# An antibody Fv against NEDD8, edit by edit

Our target was NEDD8, a small ubiquitin-like protein that cells attach to other proteins, most famously the cullins.

Target sequence: MLIKVKTLTGKEIELDIESGDKVERIKEKVEEKEGIPPAQQRLIFAGKQMNEDKTAADYKVVGGSVLHLVLALRGGC

The site lay on its sheet face, around the hydrophobic residues L8, I44 and V70, and ran out along the C-terminal tail to C77. The binder was an antibody Fv with a heavy and a light chain.

Starting design: VH: QVQLVQSGAEVKKPGASVKVSCKASGYDDTMNITHWVRQAPGQGLEWMGEIIDQVGFKNYNEKFNTRVTMTRDTSTSTVYMELSSLRSEDTAVYYCVLLLLTKTGLYFQYWGQGTTVTVSS VL: DIQLTQSPSFLSASVGDRVTITCSASTSVYSMEWYQQKPGKAPKLLIYTTYKRDSGVPSRFSGSGSGTEFTLTISSLQPEDFATYYCHQAYNLRSTFGQGTKLEIK

The two are predicted to dock like this:
């Protein structure tokens, strides 16, 4: 199924996932497209942060769902 | 330039509630994260929670989970932290901390001036 | 929650000394931040991502470490460096601070 991952800068990334995919696998697919290590990714759907050990189905992700990507890193400048 | 201005000092009795405001200005409205951190007199820093209102996300420190509420008024760019059922050990300085997302993916970090809340019987 | 334990809790040192503060995490974390706080003021970020200095932070401040053990080093202590220092981590959404290290003039 096709889903979108939206960054806080507004960039949208399209992913093809299975409902049985673990969240850690979804983060790996984000890394393949964006170069962001999974450990630095926070995926948020429907107001909940997604646990790596759960599946897309556990969070009721369906085709056309929009996940929000928030980075775990902090910085100054 | 970015500024965070917090509401003024509060004196409360045990069992009351306090609502501290944190108004942000001086930046283009972008995705941001607001944290609240408190510090009791002579003590270290204690993280209370975070809000990412634009995505409907709130994450509270388990210690405060039943007593704390964080909200955002988008029309005024103001974040609120409300702590209920106050106790004397809640006497502290309360800081808001804004993480403002840059186009490079790093966050600029800004601290409010702090709000002193005193809980006394 | 991930407990951060700083060592030492209190340190007395002279201008020009090299100072090292250690932060131990109860489980592995991805990175560490370090904050400086002077009396009556909000904390100031010094180090993020374990080793990167925040804008305007003097080069005498450095951070290192990985896993469960992290350090902040001040290579040549200056009068304005007398403050309390905190380590901080936010791995896995559980933001925690160390108990602090108070650095005083000898």
């Amino acid at each position: 199924m096709l889903i979108k991952v939206k960054t806080l800068t507004g960039k949208e990334i399209e992913l093809d996932i299975e409902s049985g995919d673990k969240v850690e696998r979804i983060k790996e697919k984000v890394e393949e497209k964006e170069g962001i290590p999974p450990a630095q990714q926070r995926l948020i759907f429907a107001g909940k942060q997604m646990n790596e050990d759960k599946t897309a189905a556990d969070y009721k992700v369906v085709g056309g769902s929009v996940l929000h990507l928030v980075l775990a890193l902090r910085g100054g400048c | 330039q970015v500024q965070l201005v917090q509401s003024g000092a509060e004196v409360k009795k045990p069992g009351a509630s306090v609502k501290v405001s944190c108004k942000a200005s001086g930046y283009d409205d972008t995705m941001n994260i607001t944290h609240w951190v408190r510090q009791a007199p002579g003590q270290g820093l204690e993280w209370m929670g975070e809000i990412i209102d634009q995505v409907g996300f709130k994450n509270y420190n388990e210690k405060f989970n039943t007593r704390v509420t964080m909200t955002r008024d988008t029309s005024t760019s103001t974040v609120y932290m409300e702590l209920s059922s106050l106790r004397s050990e809640d006497t502290a300085v309360y800081y808001c901390v804004l993480l403002l997302l840059t186009k490079t993916g790093l966050y600029f970090q800004y601290w409010g001036q702090g709000t002193t809340v005193t809980v006394s019987s | 929650d991930i407990q951060l334990t700083q060592s030492p809790s209190f340190l007395s040192a002279s201008v020009g000394d090299r100072v090292t503060i250690t932060c131990s995490a109860s489980t592995s974390v991805y990175s560490m931040e370090w904050y400086q706080q002077k009396p009556g003021k909000a904390p100031k970020l010094l180090i993020y991502t374990t080793y990167k200095r925040d804008s305007g932070v003097p080069s005498r401040f450095s951070g290192s470490g990985s896993g469960t053990e992290f350090t902040l080093t001040i290579s040549s202590l200056q009068p304005e460096d007398f403050a309390t220092y905190y380590c901080h981590q936010a791995y896995n959404l559980r933001s925690t601070f160390g108990q602090g290290t108070k650095l005083e003039i000898k």

Every structure and binding outcome here came from computation, and none from measurement. Numbering runs sequentially along each chain, without an antibody scheme. Binder residues are marked heavy or light, and all others belong to the target. Each round was built on, and compared with, the working design, meaning the best one so far.

## The tail and the hydrophobic patch

We began with heavy Y107→Q/F108→W, a variant predicted to bind no differently from the working design. In CDR-H3, heavy Y107 had made a backbone-to-backbone hydrogen bond with target G75, whereas glutamine bonded to the backbone of L73. Heavy F108 had rested against G76 and C77, and tryptophan kept only C77. The tail seemed to accept either arrangement, and we retained the original.

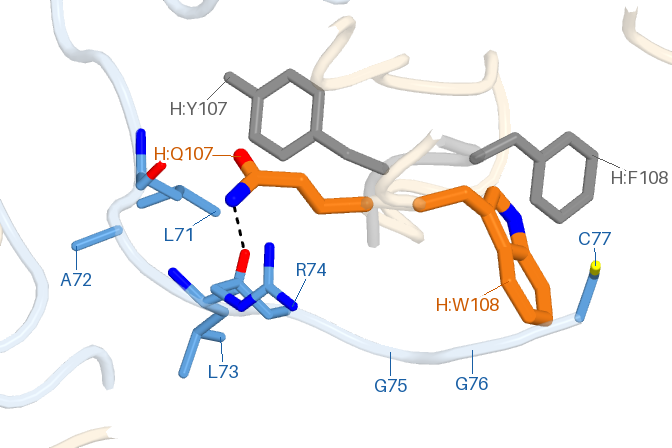
Heavy Y107→Q/F108→W beside target residues L71 to C77, with old side chains in gray, new ones in orange and the target in blue. These views use one predicted model apiece and draw its polar contacts as dashes; the text counts only contacts that most of the models share.

In round two, the effect of heavy V55→I on predicted binding was favorable. Valine in CDR-H2 already lay against target I44 and H68, and isoleucine reached L8 as well. The extra carbon probably covered the hydrophobic patch more fully. Although light Y30 lost its hydrogen bond to Q40, the edit was carried forward.

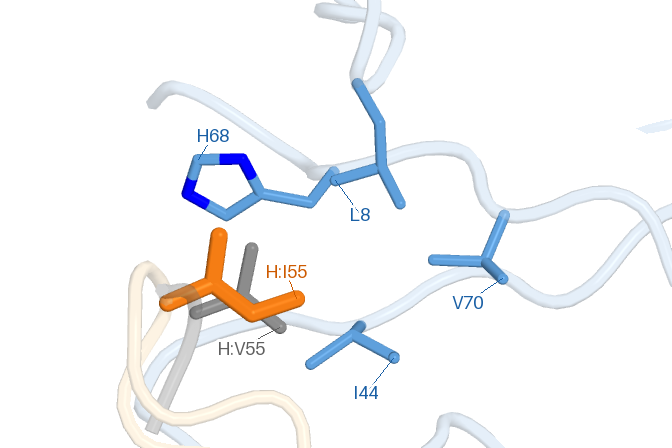
Heavy V55→I with target L8, I44, H68 and V70.

Next came heavy L101→A, which gave a gain in computed affinity. The CDR-H3 leucine had touched target L8 and T9. Alanine touched only L8, and the bond from light Y30 to Q40 returned. Less contact does not itself explain a gain, but perhaps leucine had crowded this target loop. Alanine joined the working design.

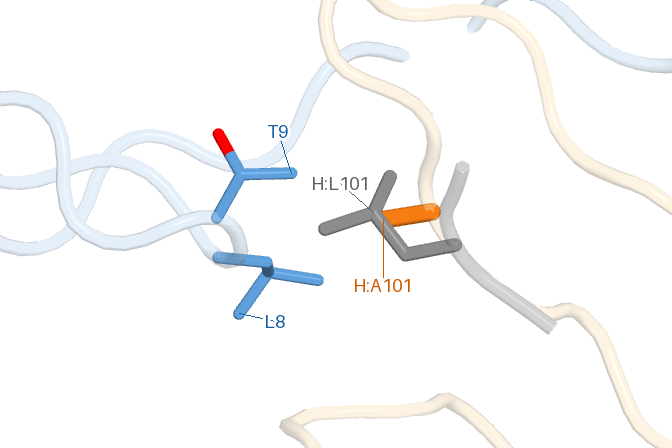
Heavy L101→A next to target L8 and T9.

Carrying heavy M31→E/Y107→L, the binder was predicted to bind much like the working design. Methionine in CDR-H1 had packed against target L8, which glutamate only grazed. Heavy Y107 by now lay against L71 and L73 and bonded to the L71 backbone; leucine kept just the L71 packing and the main-chain bond to G75. Light Y48 picked up L73, possibly compensating, while light Y30 lost its Q40 bond. Neither edit was kept.

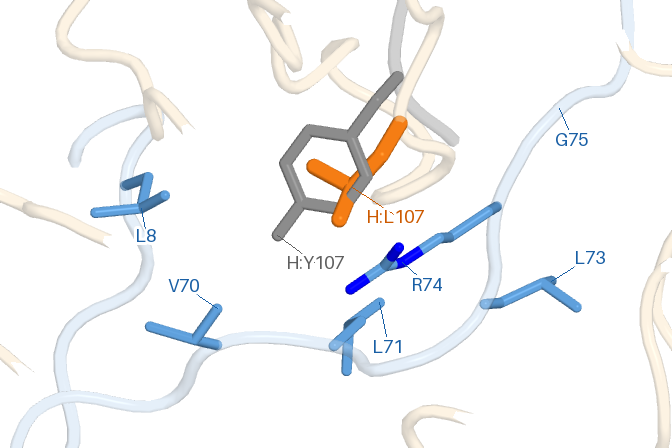
Heavy Y107→L with target L8, V70, L71, L73, R74 and G75.

The heavy I33→W/L99→F variant was a weaker binder in the model. Heavy I33 had sat against target L8, and tryptophan met V70 instead. Phenylalanine packed on R74 as heavy L99 had, and heavy Y107 also reached that arginine. Lost L8 contact or excess bulk could have been responsible, but the pair could not be disentangled, and both were dropped.

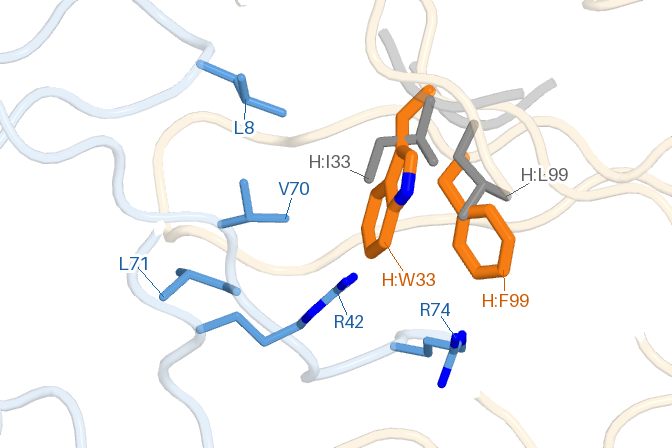
Heavy I33→W/L99→F among target L8, R42, V70, L71 and R74.

## The polar borders of the site

The modelled effect of heavy E50→Y/light T49→N was severely detrimental. Heavy E50 in CDR-H2 had formed a salt bridge with target R42, while light T49 in CDR-L2 had only brushed L73. The variant could not be placed reliably on the target, so there were no new contacts to read. Replacing the arginine's charge partner with a bulky neutral ring was the likelier cause, though it was never tested alone. We discarded the pair.

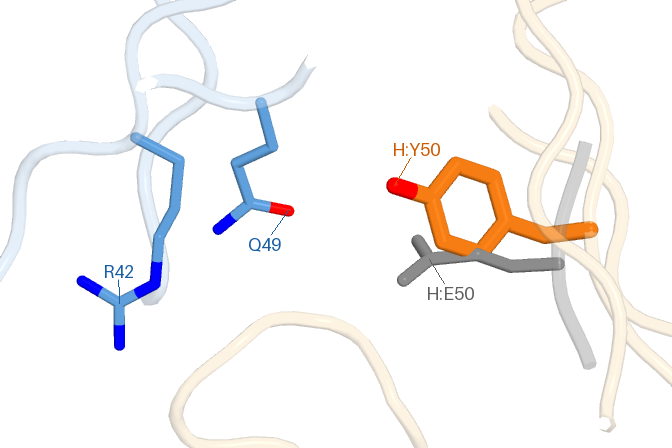
Heavy E50→Y with target R42 and Q49.

Light S55→G, in round seven, left predicted affinity essentially unchanged. This CDR-L2 serine had been making only glancing contact with target C77, and glycine had no consistent partner. There was apparently little to lose, and serine stayed.

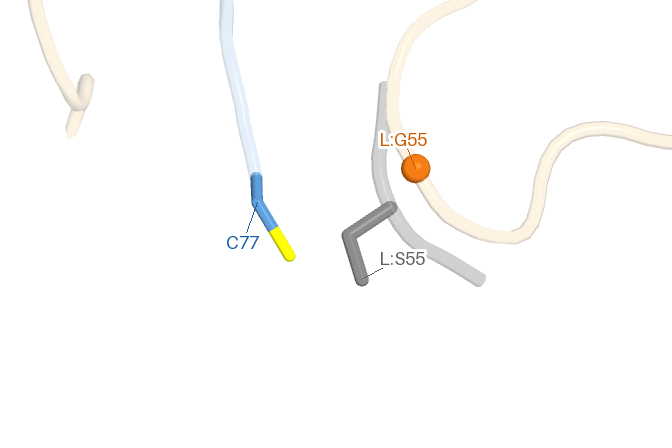
Light S55→G near target C77.

With light Y30→R, the binder was expected to bind worse than the working design. The CDR-L1 tyrosine had lain against target A39 and Q40 and hydrogen-bonded to Q40. Arginine kept A39, left Q40 and formed salt bridges with E24 and E52, while light Y48 gained L73. Exposed salt bridges compete with water, and these seemingly did not repay the loss of the ring. Tyrosine remained.

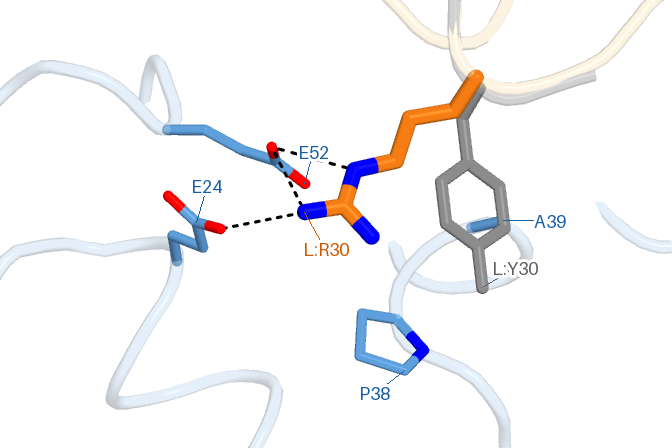
Light Y30→R, with the old binder laid onto the new pose, beside target E24, P38, A39 and E52.

## The L8 loop, the tail and the helix end

The heavy M31→I/light D54→E variant came out as a stronger predicted binder. Isoleucine packed on target L8 just as methionine had. The visible change was in CDR-L2, where aspartate had scarcely reached G76. Glutamate, one carbon longer, lay against G75 and C77 and hydrogen-bonded to the backbone of G76 and C77. A glycine-rich tail offers mainly backbone, so that reach plausibly helped, although the isoleucine may have contributed too. Both edits went forward.

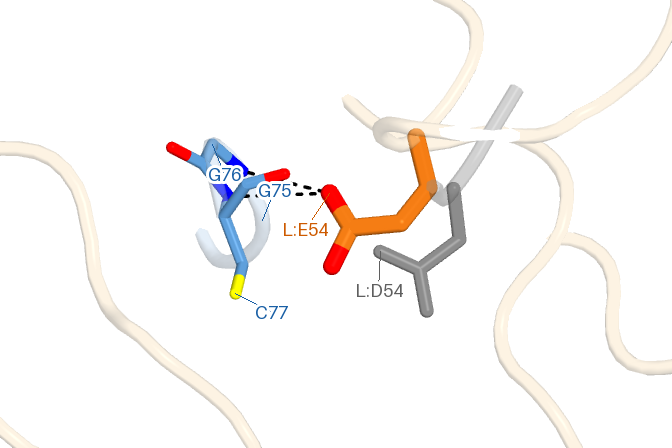
Light D54→E along target G75, G76 and C77.

In round ten, heavy G105→R/L106→T had a favorable effect on computed binding. Glycine in CDR-H3 had hardly touched target L71. Arginine packed against E34, I36 and L71, formed a salt bridge with E34 and bonded to its backbone, despite coming near the positive K11. Threonine kept the leucine's G76 contact and added L73.

The neighbors adjusted as well. Heavy Y107 and Q109 engaged target R74, and light Y48 moved from R74 to L73, while light Y30 lost its Q40 bond and light E54 its G75 packing. The gain may have reflected a broader grip on helix end and tail together, and both edits entered the working design.

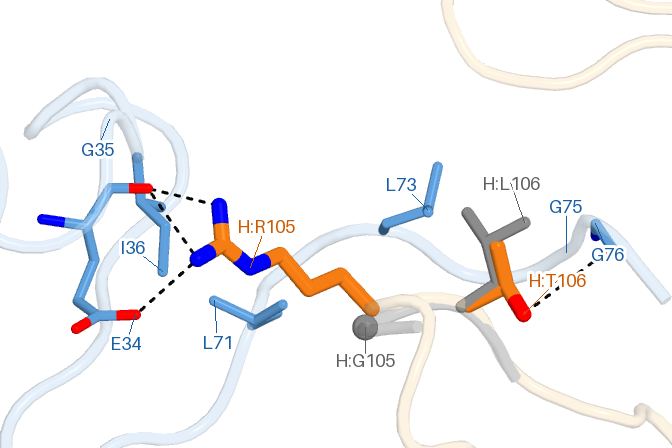
Heavy G105→R/L106→T with target E34, G35, I36, L71, L73, G75 and G76.

## The two flanks

Light Y30→K brought a loss in predicted affinity. Tyrosine now covered target P37, A39 and Q40, and lysine held only A39. Elsewhere, heavy R105, light Y48 and light E54 each gave up some contact. Like arginine before it, a flexible cation seemed a poor substitute for a flat ring here, so tyrosine stayed.

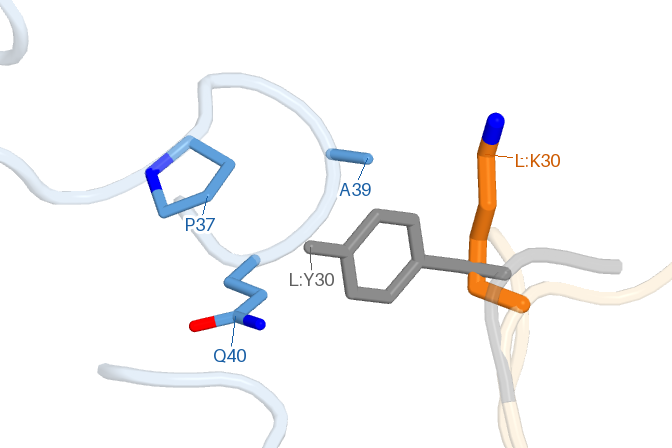
Light Y30→K beside target P37, A39 and Q40.

Carrying heavy F57→Y/Q109→L, the binder bound worse in the model than the working design. In CDR-H2, tyrosine preserved the phenylalanine's packing on target I44 and Q49 and added hydrogen bonds to R42 and Q49. In CDR-H3, leucine traded the glutamine's bond to the R74 backbone for packing on L73. Other tail contacts reshuffled, and light E54 lost its bond to C77. That disturbance may have outweighed the new bonds, or the hydroxyl may itself have been costly. Neither edit was kept.

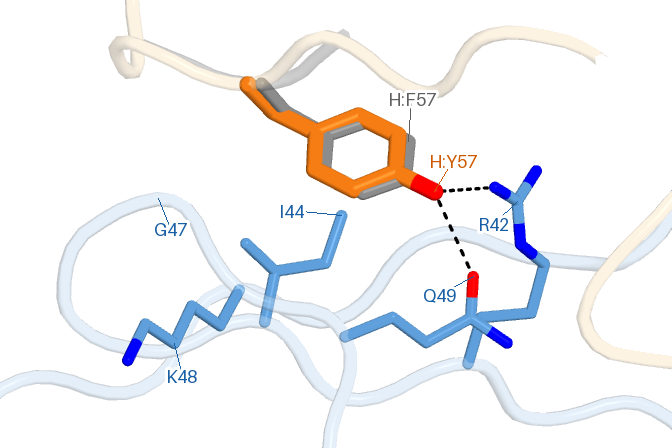
Heavy F57→Y with target R42, I44, G47, K48 and Q49.

## CDR-H1 and CDR-H3 around L8 and L71

The heavy I33→V variant was predicted to be a far weaker binder than the working design. Isoleucine had packed on target L8, but valine only skimmed L8 and V70. Heavy R105 lost L71 and heavy Y107 lost L73 and R74, while heavy H35, L99 and T106 found new tail contacts. A single carbon apparently helped to seat the whole interface. Since tryptophan had also left L8, an exact fit seemed to matter, and isoleucine stayed.

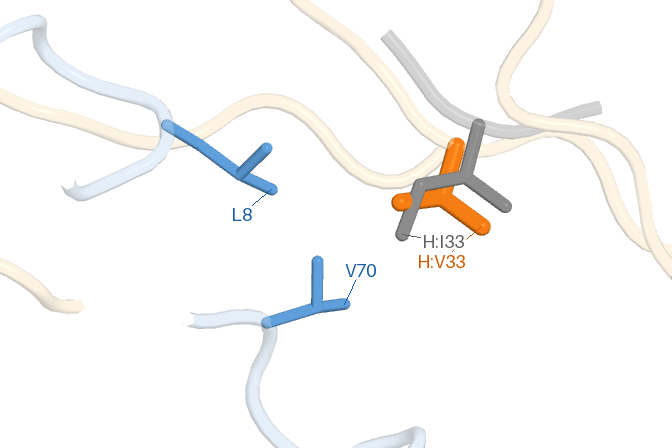
Heavy I33→V with target L8 and V70.

The effect of heavy Y107→L on its own was strongly detrimental to predicted binding. Tyrosine had packed on target L71, L73 and R74 and bonded to the backbone of L71 and G75. Leucine merely brushed L8, L71 and R74, and heavy R105, heavy Q109 and light Y48 lost contacts too. This same edit had been tolerated in round four, with a partner edit and an earlier design. The ring had perhaps become more important once its loop was remodelled, and we kept it.

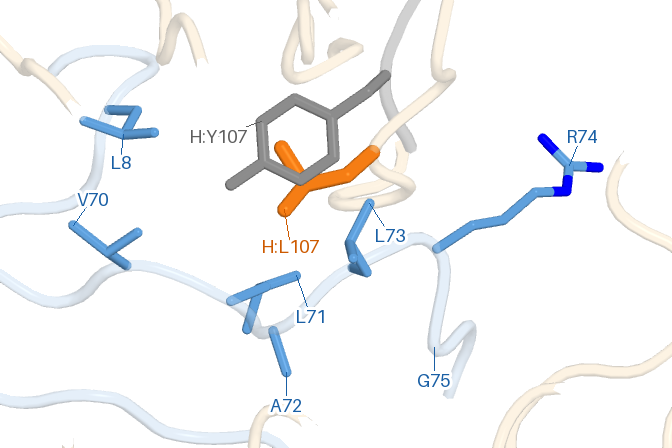
Heavy Y107→L with target L8 and V70 to G75.

Heavy I31→E produced a loss in computed affinity. Both side chains packed on target L8, but the tail contacts changed: heavy T106 left G76, heavy Q109 lost its R74 bond, and light Y48 shifted from L73 to R74. A charge beside leucine may have been unwelcome, though glutamate had been tolerated in round four, when it replaced methionine as part of a pair. Isoleucine remained.

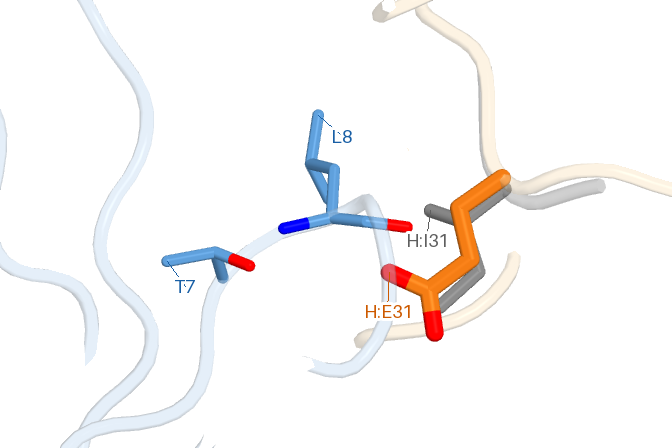
Heavy I31→E near target T7 and L8.

With heavy I31→V/R105→G, the binder was predicted to bind worse than the working design. Valine still packed on target L8, but glycine gave up the arginine's hold on E34 and I36 and only grazed L71. The tail contacts shifted as in the previous round. Losing arginine was the more obvious explanation, although valine could have shared the cost, and the pair was set aside.

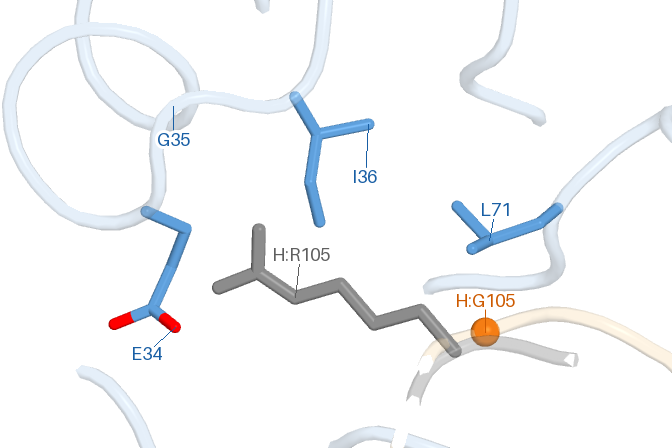
Heavy R105→G with target E34, G35, I36 and L71.

## What this surface of NEDD8 asks for

The best design overall was the one from round ten, carrying heavy M31→I/V55→I/L101→A/G105→R/L106→T and light D54→E. Its predicted binding was far better than that of the start, and its interface was modelled with confidence.

Final design: VH: QVQLVQSGAEVKKPGASVKVSCKASGYDDTINITHWVRQAPGQGLEWMGEIIDQIGFKNYNEKFNTRVTMTRDTSTSTVYMELSSLRSEDTAVYYCVLLLATKTRTYFQYWGQGTTVTVSS VL: DIQLTQSPSFLSASVGDRVTITCSASTSVYSMEWYQQKPGKAPKLLIYTTYKRESGVPSRFSGSGSGTEFTLTISSLQPEDFATYYCHQAYNLRSTFGQGTKLEIK

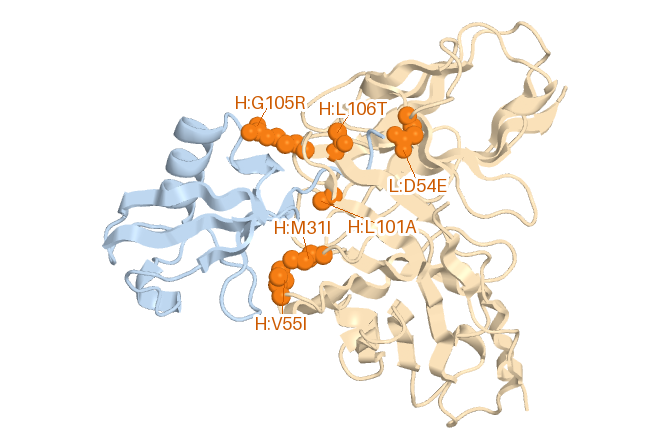
The whole final complex, with the target in pale blue, the binder in pale orange and the side chains that differ from the start as orange spheres.

On the hydrophobic patch, the predictions favored closely fitted nonpolar side chains: isoleucine at heavy 31 and 33 and a small alanine at heavy 101 against target L8, with heavy I55 and F57 over I44. At the borders, they favored designs with heavy E50 facing R42, heavy R105 facing E34, and the ring of light Y30 across P37, A39 and Q40. Along the tail, they favored heavy Y107 for both packing and backbone bonds, supported by polar side chains at heavy T106, heavy Q109 and light E54. Support for heavy E50, R105, T106, F57 and Q109 and for light E54 came only from paired edits.

The predictions argued against resizing heavy I33, putting a cation at light 30 or giving up the R42 salt bridge. In the finished interface, they also disfavored an acid at heavy 31 and leucine at heavy 107, so an edit tolerated in one design deserves a fresh test in the next.